Designing an antibody Fv against a Spo0A C-terminal domain protein

The target is a sporulation initiation factor Spo0A C-terminal domain-containing protein from Eubacteriales, and the sequence used may be one domain of it. The site is mostly helical, with adjoining loops, and mixes hydrophobic and charged side chains. All structures here are computed rather than measured, so every effect on binding is a prediction.

Target sequence: MDAEKYIVTKAMLQLGFTPGYNGFFFLRDAVLTTLRDPETLTLITKLIYAPLAKAYGTTAENIEKSIRKAASAVWNRNGGSEKTIAVLNSEYKYSDARPENRELISLICRFVEQAGETFDTDIRSRV

Starting design: VH: EVQLLESGGGLVQPGGSLRLSCAASGFTVSSYNMAWVRQAPGKGLEWVSLLKYHRGETYYADSVKGRFTISRDNSKNTLFLQMNRLRVEDTAVYFCVRGRGFFSLSFDLWGRGTLVTVSS VL: DIQMTQSPSTLSASVGDRVTMTCRASQTIFFYLAWYQQKPGKAPKLLIYQASTLKSGIPSRFSGSGSGTEFTLTISSLQPDDVATYYCQQSGSSITFGLGTKVEIK

Structure prediction before any mutation:
Amino acid sequence: MDAEKYIVTKAMLQLGFTPGYNGFFFLRDAVLTTLRDPETLTLITKLIYAPLAKAYGTTAENIEKSIRKAASAVWNRNGGSEKTIAVLNSEYKYSDARPENRELISLICRFVEQAGETFDTDIRSRV
Amino acid sequence: EVQLLESGGGLVQPGGSLRLSCAASGFTVSSYNMAWVRQAPGKGLEWVSLLKYHRGETYYADSVKGRFTISRDNSKNTLFLQMNRLRVEDTAVYFCVRGRGFFSLSFDLWGRGTLVTVSS
Amino acid sequence: DIQMTQSPSTLSASVGDRVTMTCRASQTIFFYLAWYQQKPGKAPKLLIYQASTLKSGIPSRFSGSGSGTEFTLTISSLQPDDVATYYCQQSGSSITFGLGTKVEIK
Repeated sequence: MDAEKYIVTKAMLQLGFTPGYNGFFFLRDAVLTTLRDPETLTLITKLIYAPLAKAYGTTAENIEKSIRKAASAVWNRNGGSEKTIAVLNSEYKYSDARPENRELISLICRFVEQAGETFDTDIRSRV
Repeated sequence: EVQLLESGGGLVQPGGSLRLSCAASGFTVSSYNMAWVRQAPGKGLEWVSLLKYHRGETYYADSVKGRFTISRDNSKNTLFLQMNRLRVEDTAVYFCVRGRGFFSLSFDLWGRGTLVTVSS
Repeated sequence: DIQMTQSPSTLSASVGDRVTMTCRASQTIFFYLAWYQQKPGKAPKLLIYQASTLKSGIPSRFSGSGSGTEFTLTISSLQPDDVATYYCQQSGSSITFGLGTKVEIK
């Protein structure tokens, strides 16, 4: 696993996402695409879902639905991580409701970048 | 101690060329997003060029595209800016900068800058 | 191209005052906004990244807020050491700096 995927995976696990859903990996790759080029999030279907659908041999609709399902699993679990709720809700002033995929991706990107010094240092020290 | 040190600035005529160097110490240049930012005398900051950690992709401001080339030499831990067909408008202090982390384009480390003056 | 409109261009206040400056993007940049402080003859210094995260070692009187297109840097109690020019910088699409807000003491 390359360093970039490792960082995003670690961040998503900390936020309470689980790799038991295909949407976990689609979300990871969507977050990574956005981290590399934030502008892609402004045209999410064309610049994120469609390329991922091609790469995974599926449809953009399935990419979108799978990400929603993975996110819903986090919000539907009793106690979904208090850390996830606190981090994501405080930045958007939302209720406990799950954000839409575009908003979710942007919030995870922010969390990754805020935590990135810690993850980045850990990875560089292992080299 | 982590630092960046620019060199290679000076006086050059319009149409001339100049190569700036940025020696990095305390960290590995190839592990970070690196950039050049310039500031004309009495003016604000202007981004010039970016060398991304990921795949070594390069990006340029429209004002310098086709004239400037960003690069690095990993064996010397040094970033470069090759500036061709210089114009009076390129007169500025040029800063070498480092991104805060893998993905970050917030610049947490700045060199002292090197002055480039383009004048006939 | 994303334009960054920074205001006011000059801000004059007394020591101890709460000061606020703004930065507005021509299109959404999500959270990809940084604030820098620059004193004459010196390189800029990163204060805040990701719109609101205070860089380690920066005094807690500095704070940032906003997302999308509107962002604010606040100094809760202006100190003499805070006399400087402040720049915002977006990285949501390419990289663009605002023109700066010069902070002076009356």

Binder residues carry H: for the heavy chain or L: for the light chain, and residues without a prefix belong to the target. Numbering runs sequentially along each chain and follows no antibody scheme. Each trial mutates the current lead, which at first is the starting design.

1. L:Ser91, in CDR-L3, only grazes Pro38. What happens on mutating L:Ser91 to Asp? Predicted binding is much weaker, and the antibody can no longer be placed reliably on the target. A plausible reason is that a carboxylate beside proline loses contact with water and finds no positive partner in return.

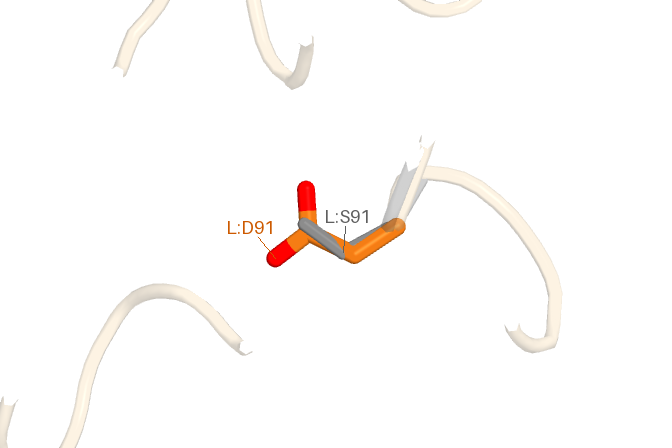
L:Ser91 to Asp is overlaid on the earlier pose, with the old side chain gray and the new one orange; target residues, blue in the close-ups, are too distant to appear here. In every panel, a dashed line is a polar contact in that particular model; the text follows the consensus of the predictions, so the two can differ.

2. H:Ser104, in CDR-H3, lies just within reach of Glu113. Does removing its hydroxyl, with H:Ser104 to Ala, help or hurt? Predicted affinity is lower. Alanine rests against Glu113 and hydrogen-bonds to it through its own backbone, but the antibody shifts. H:Tyr53 trades packing on Glu4 for a hydrogen bond to Asp120, H:Phe103 meets Glu113, and L:Phe30 meets Thr34. H:Lys52 loses its bond to the Arg36 backbone and H:His54 stops packing against that residue, and the losses apparently outweigh the gains.

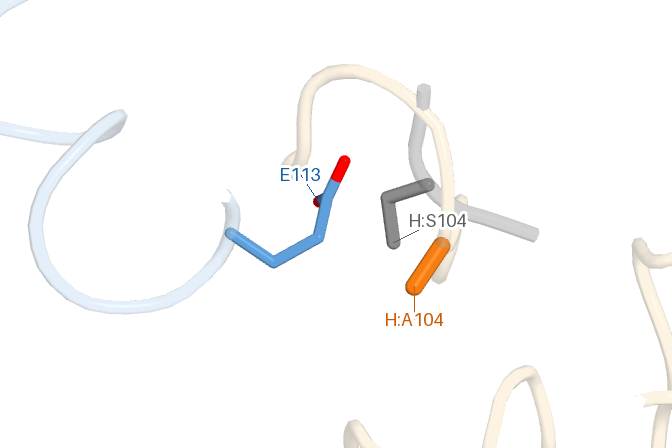
H:Ser104 to Ala is shown beside target Glu113.

3. L:Phe31, in CDR-L1, lies against Leu107 and Arg110. How does a different hydrophobic side chain, L:Phe31 to Leu, fare? The mutation is predicted to weaken binding greatly, and it leaves no dependable model of the complex. A flat ring can cover both a leucine and the face of an arginine, which a shorter, branched side chain probably cannot.

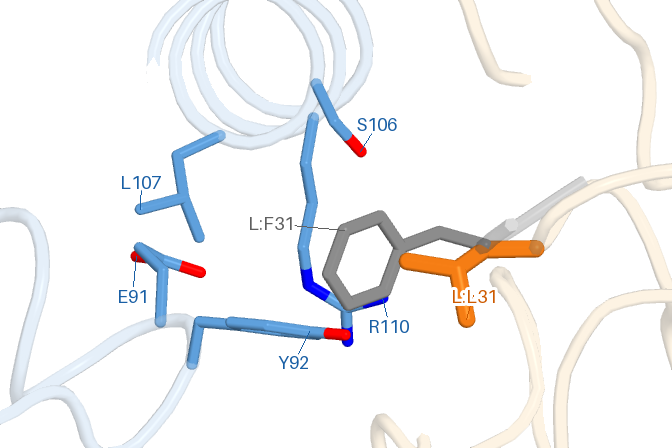
L:Phe31 to Leu is shown with target Glu91, Tyr92, Ser106, Leu107 and Arg110.

4. H:Lys52, in CDR-H2, hydrogen-bonds to the backbone of Arg36. What does a neutral donor, H:Lys52 to Gln, do? Predicted binding is weaker. Glutamine keeps the bond, and the H:Phe102 backbone gains one to Asp120, so the contacts do not explain the result. The positive charge may matter near the acidic Asp37.

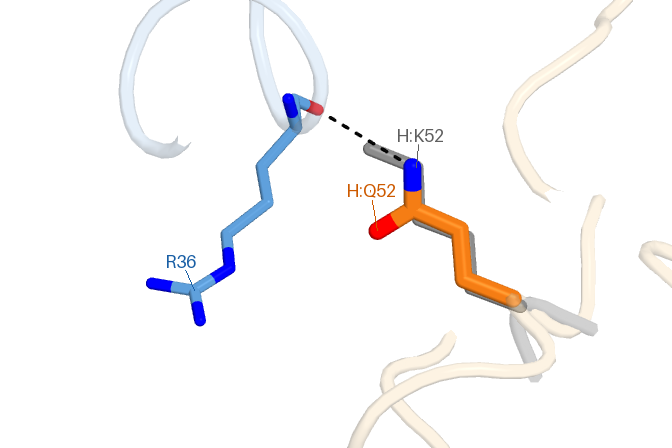
H:Lys52 to Gln is shown beside target Arg36.

5. H:Ser104 makes only glancing contact with Glu113. What if it grows, with H:Ser104 to Leu? Predicted affinity is lower. Leucine packs against Glu113, but H:Arg100 loses its hydrogen bond to that residue's backbone. The added bulk may nudge the loop out of position.

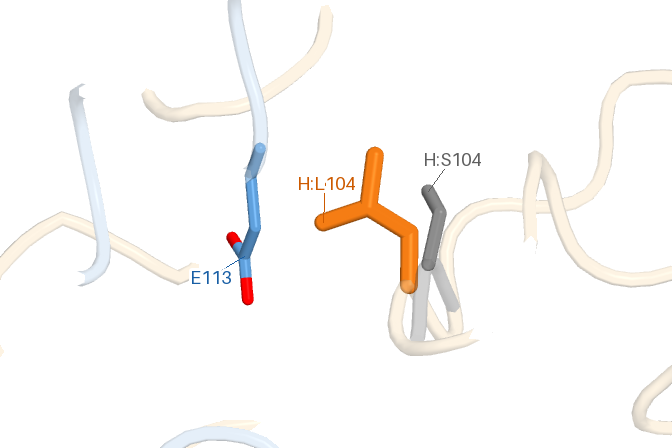
H:Ser104 to Leu is shown beside target Glu113.

6. The ring of L:Phe31 touches Leu107 and the positively charged Arg110. How does an acid, L:Phe31 to Glu, compare? Predicted binding is far weaker, and the bound arrangement becomes uncertain. Glutamate could in principle pair with arginine, but it offers little to Leu107. Together with the leucine trial, this suggests that the broad aromatic surface is what counts.

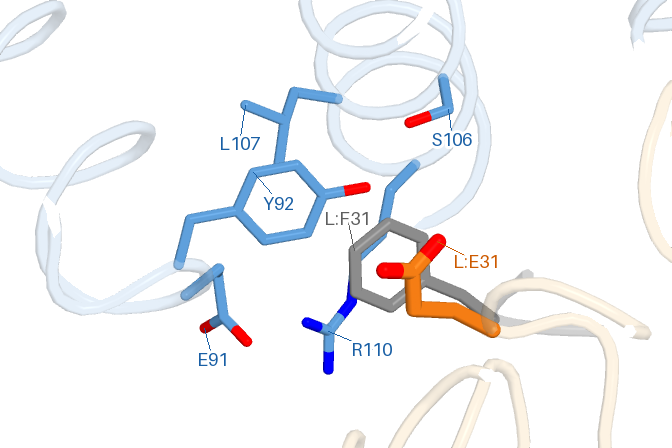
L:Phe31 to Glu is overlaid on the earlier pose, with target Glu91, Tyr92, Ser106, Leu107 and Arg110.

7. L:Tyr32, in CDR-L1, rests on Pro38. What follows from L:Tyr32 to Asp? Predicted affinity is much lower, with no trustworthy placement of the antibody. Aromatic rings stack well on proline, and aspartate probably gives up that fit while bringing a negative charge near Glu113.

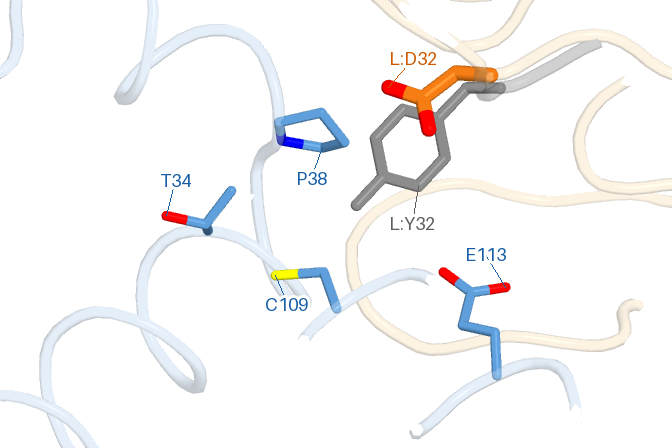
L:Tyr32 to Asp is overlaid on the earlier pose, with target Thr34, Pro38, Cys109 and Glu113.

8. L:Ser93, in CDR-L3, both touches Glu39 and hydrogen-bonds to it. What is the effect of a larger polar group, L:Ser93 to Asn? It is predicted to weaken binding. Asparagine still touches Glu39, but the hydrogen bond is gone. H:Lys52 gains a salt bridge with Asp37 and the H:Phe102 backbone bonds to Asp120, yet these seem not to make up for a well-placed hydroxyl.

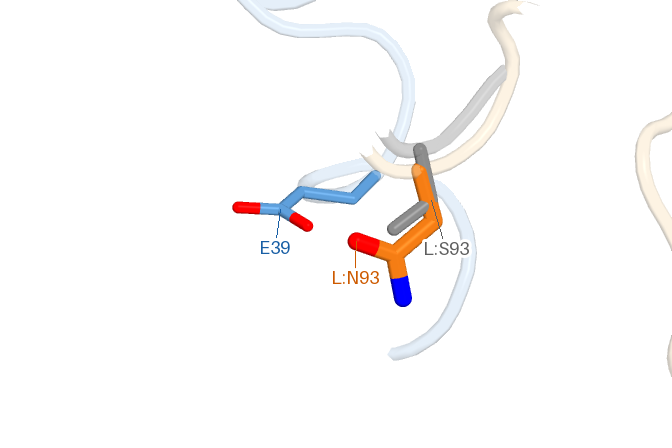
L:Ser93 to Asn is shown beside target Glu39.

9. L:Gln50, in CDR-L2, packs against Arg110 and Glu113, hydrogen-bonding to the first through its backbone and to the second through its side chain. Where does L:Gln50 to Lys take the design? Predicted binding is much weaker, and the model settles on no convincing complex. Lysine might attract Glu113, but it may also repel Arg110, whereas a neutral amide can sit comfortably between opposite charges.

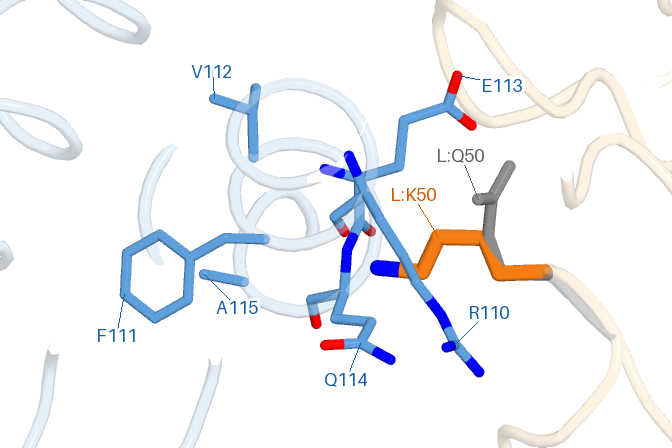
L:Gln50 to Lys is overlaid on the earlier pose, with target residues Arg110 through Ala115.

10. L:Tyr32 meets Pro38 with a rigid ring. How does a flexible, nonpolar replacement, L:Tyr32 to Met, behave? Predicted affinity is far lower, and the docking is too uncertain to read contacts from. Since methionine is uncharged, the loss of the ring is the likeliest cause shared with the aspartate trial.

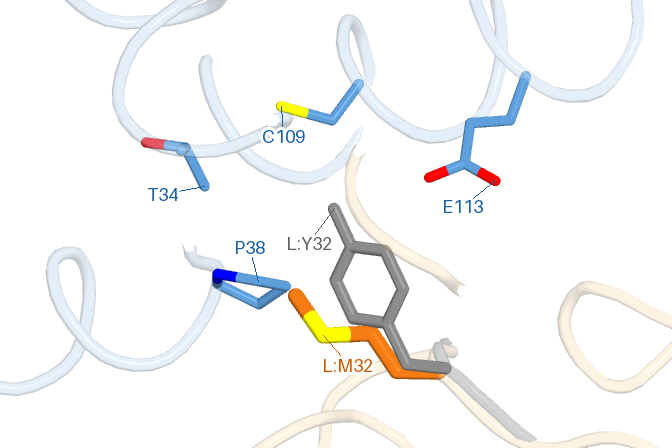
L:Tyr32 to Met is overlaid on the earlier pose, with target Thr34, Pro38, Cys109 and Glu113.

11. H:Gly101, in CDR-H3, brushes Asp120. What comes of giving it a side chain, with H:Gly101 to Ser? Predicted binding is stronger, and this variant becomes the current lead. Serine itself still only brushes Asp120. The new hydrogen bonds arise on the other chain, from L:Ser52 to Glu91 and from the L:Gly66 backbone to Tyr92. Local contacts do not explain the gain, though replacing glycine may stiffen the loop and adjust how the antibody sits.

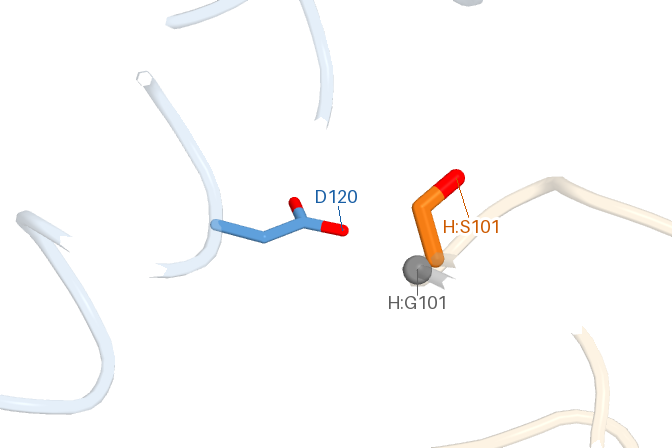
H:Gly101 to Ser is shown beside target Asp120.

12. The framework residue L:Tyr49 lightly touches Glu113 and Gln114. What does shrinking it, with L:Tyr49 to Ser, do? Predicted affinity is lower than for the current lead. Serine makes no lasting contact with the target, and the bond from L:Gly66 to Tyr92 disappears. The tyrosine may support neighboring loops despite touching the target so little.

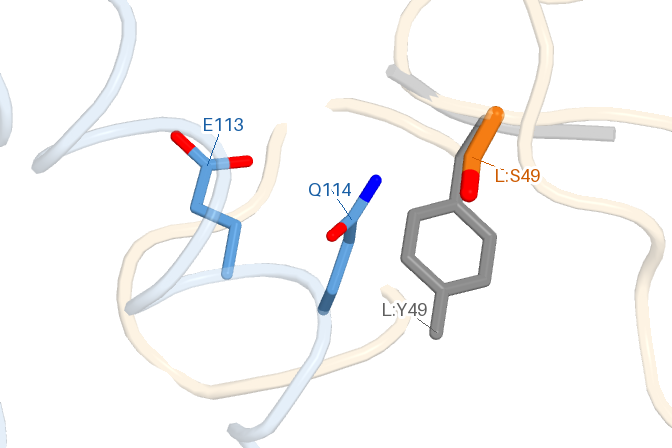
L:Tyr49 to Ser is shown with target Glu113 and Gln114.

13. H:Ser104 still just skims Glu113. How does a hydroxyl carried on a ring, H:Ser104 to Tyr, perform? The mutation is predicted to weaken binding sharply, and no reliable bound structure emerges. The ring is probably too large for the space. With alanine and leucine also falling short, the position seems to favor a side chain that is both small and polar.

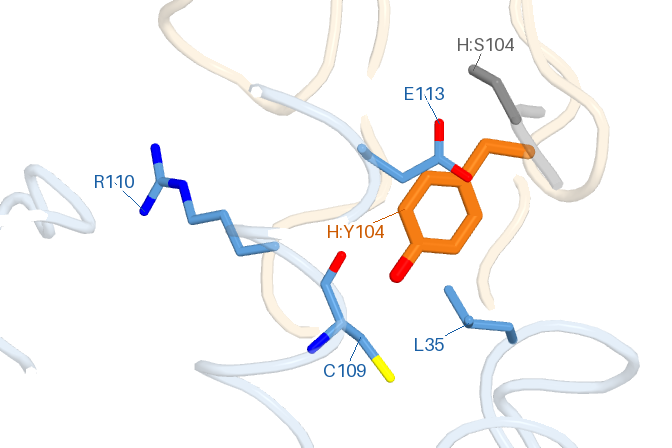
H:Ser104 to Tyr is shown with target Leu35, Cys109, Arg110 and Glu113.

14. In the current lead, L:Phe30 of CDR-L1 lies against Leu41, Thr42, Arg102 and Ser106. What results from L:Phe30 to Thr? Predicted binding is weaker. Threonine has no consistent contact with the target, L:Phe31 leaves Leu107, and the backbone bonds from L:Gly66 to Tyr92 and from L:Gly92 to Glu39 are lost, although H:Phe102 picks up Ala3. The large ring probably helps seat the light chain as a whole.

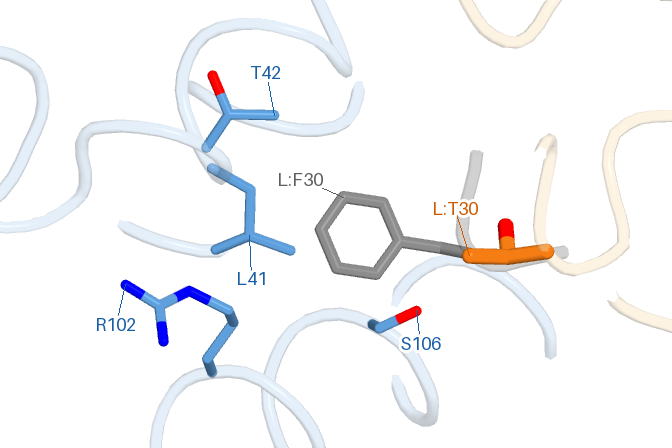
L:Phe30 to Thr is shown with target Leu41, Thr42, Arg102 and Ser106.

15. H:Phe102, in CDR-H3, packs against Ile7, Asp120 and Arg124, and its backbone hydrogen-bonds to Asp120. How does a branched side chain, H:Phe102 to Ile, compare? Predicted affinity is higher, and the mutation is kept. Isoleucine retains Ile7, gives up Asp120 and Arg124, and forms a backbone-to-backbone hydrogen bond with Glu117. The smaller residue may let the two backbones approach while preserving the hydrophobic contact. The bond from L:Gly66 to Tyr92 is lost, which suggests that it is dispensable.

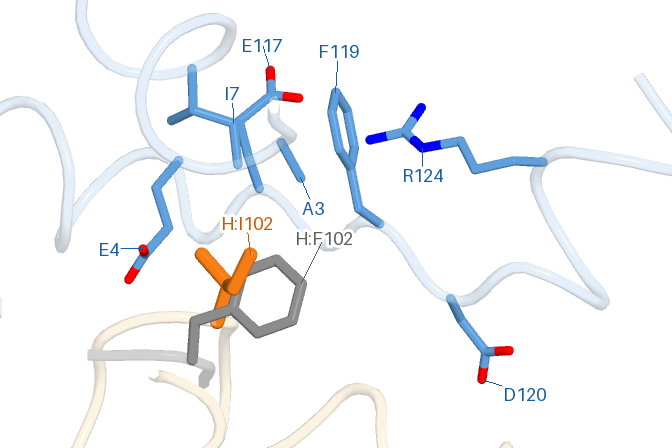
H:Phe102 to Ile is shown with target Ala3, Glu4, Ile7, Glu117, Phe119, Asp120 and Arg124.

The best design overall carries H:Gly101 to Ser and H:Phe102 to Ile. Its predicted binding is much stronger than that of the starting design, and its interface is modeled with confidence.

Final design: VH: EVQLLESGGGLVQPGGSLRLSCAASGFTVSSYNMAWVRQAPGKGLEWVSLLKYHRGETYYADSVKGRFTISRDNSKNTLFLQMNRLRVEDTAVYFCVRGRSIFSLSFDLWGRGTLVTVSS VL: DIQMTQSPSTLSASVGDRVTMTCRASQTIFFYLAWYQQKPGKAPKLLIYQASTLKSGIPSRFSGSGSGTEFTLTISSLQPDDVATYYCQQSGSSITFGLGTKVEIK

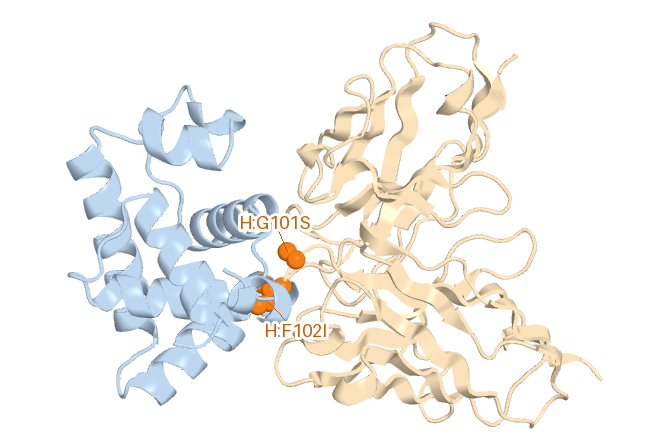
The final complex is shown with the target pale blue, the binder pale orange, and the mutated side chains H:Ser101 and H:Ile102 as orange spheres.

What does this target want from a binder? On the light chain, the predictions favor aromatic rings: L:Phe30 on Leu41 and Thr42, L:Phe31 on Leu107 and Arg110, and L:Tyr32 on Pro38, with L:Tyr49 retained in the framework. They also favor neutral polar groups beside the target's charges, namely L:Gln50 at Arg110 and Glu113, and L:Ser93 at Glu39.

On the heavy chain, they favor H:Lys52 at the Arg36 backbone and compact residues in CDR-H3: H:Ser101 against Gly116, H:Ile102 against Ile7 with its backbone bonded to Glu117, and the small, polar H:Ser104. H:Phe103 covers a hydrophobic patch of Ile7, Leu32, Leu35 and Val112, while H:His54 bonds to Glu4 and Arg36, though no trial tests either position.

The predictions argue against removing those light-chain rings, putting an acid at L:Ser91 or a lysine at L:Gln50, neutralizing H:Lys52, or making H:Ser104 bulky or nonpolar. A nearby opposite charge on the target is not enough reason to replace a side chain that already fits.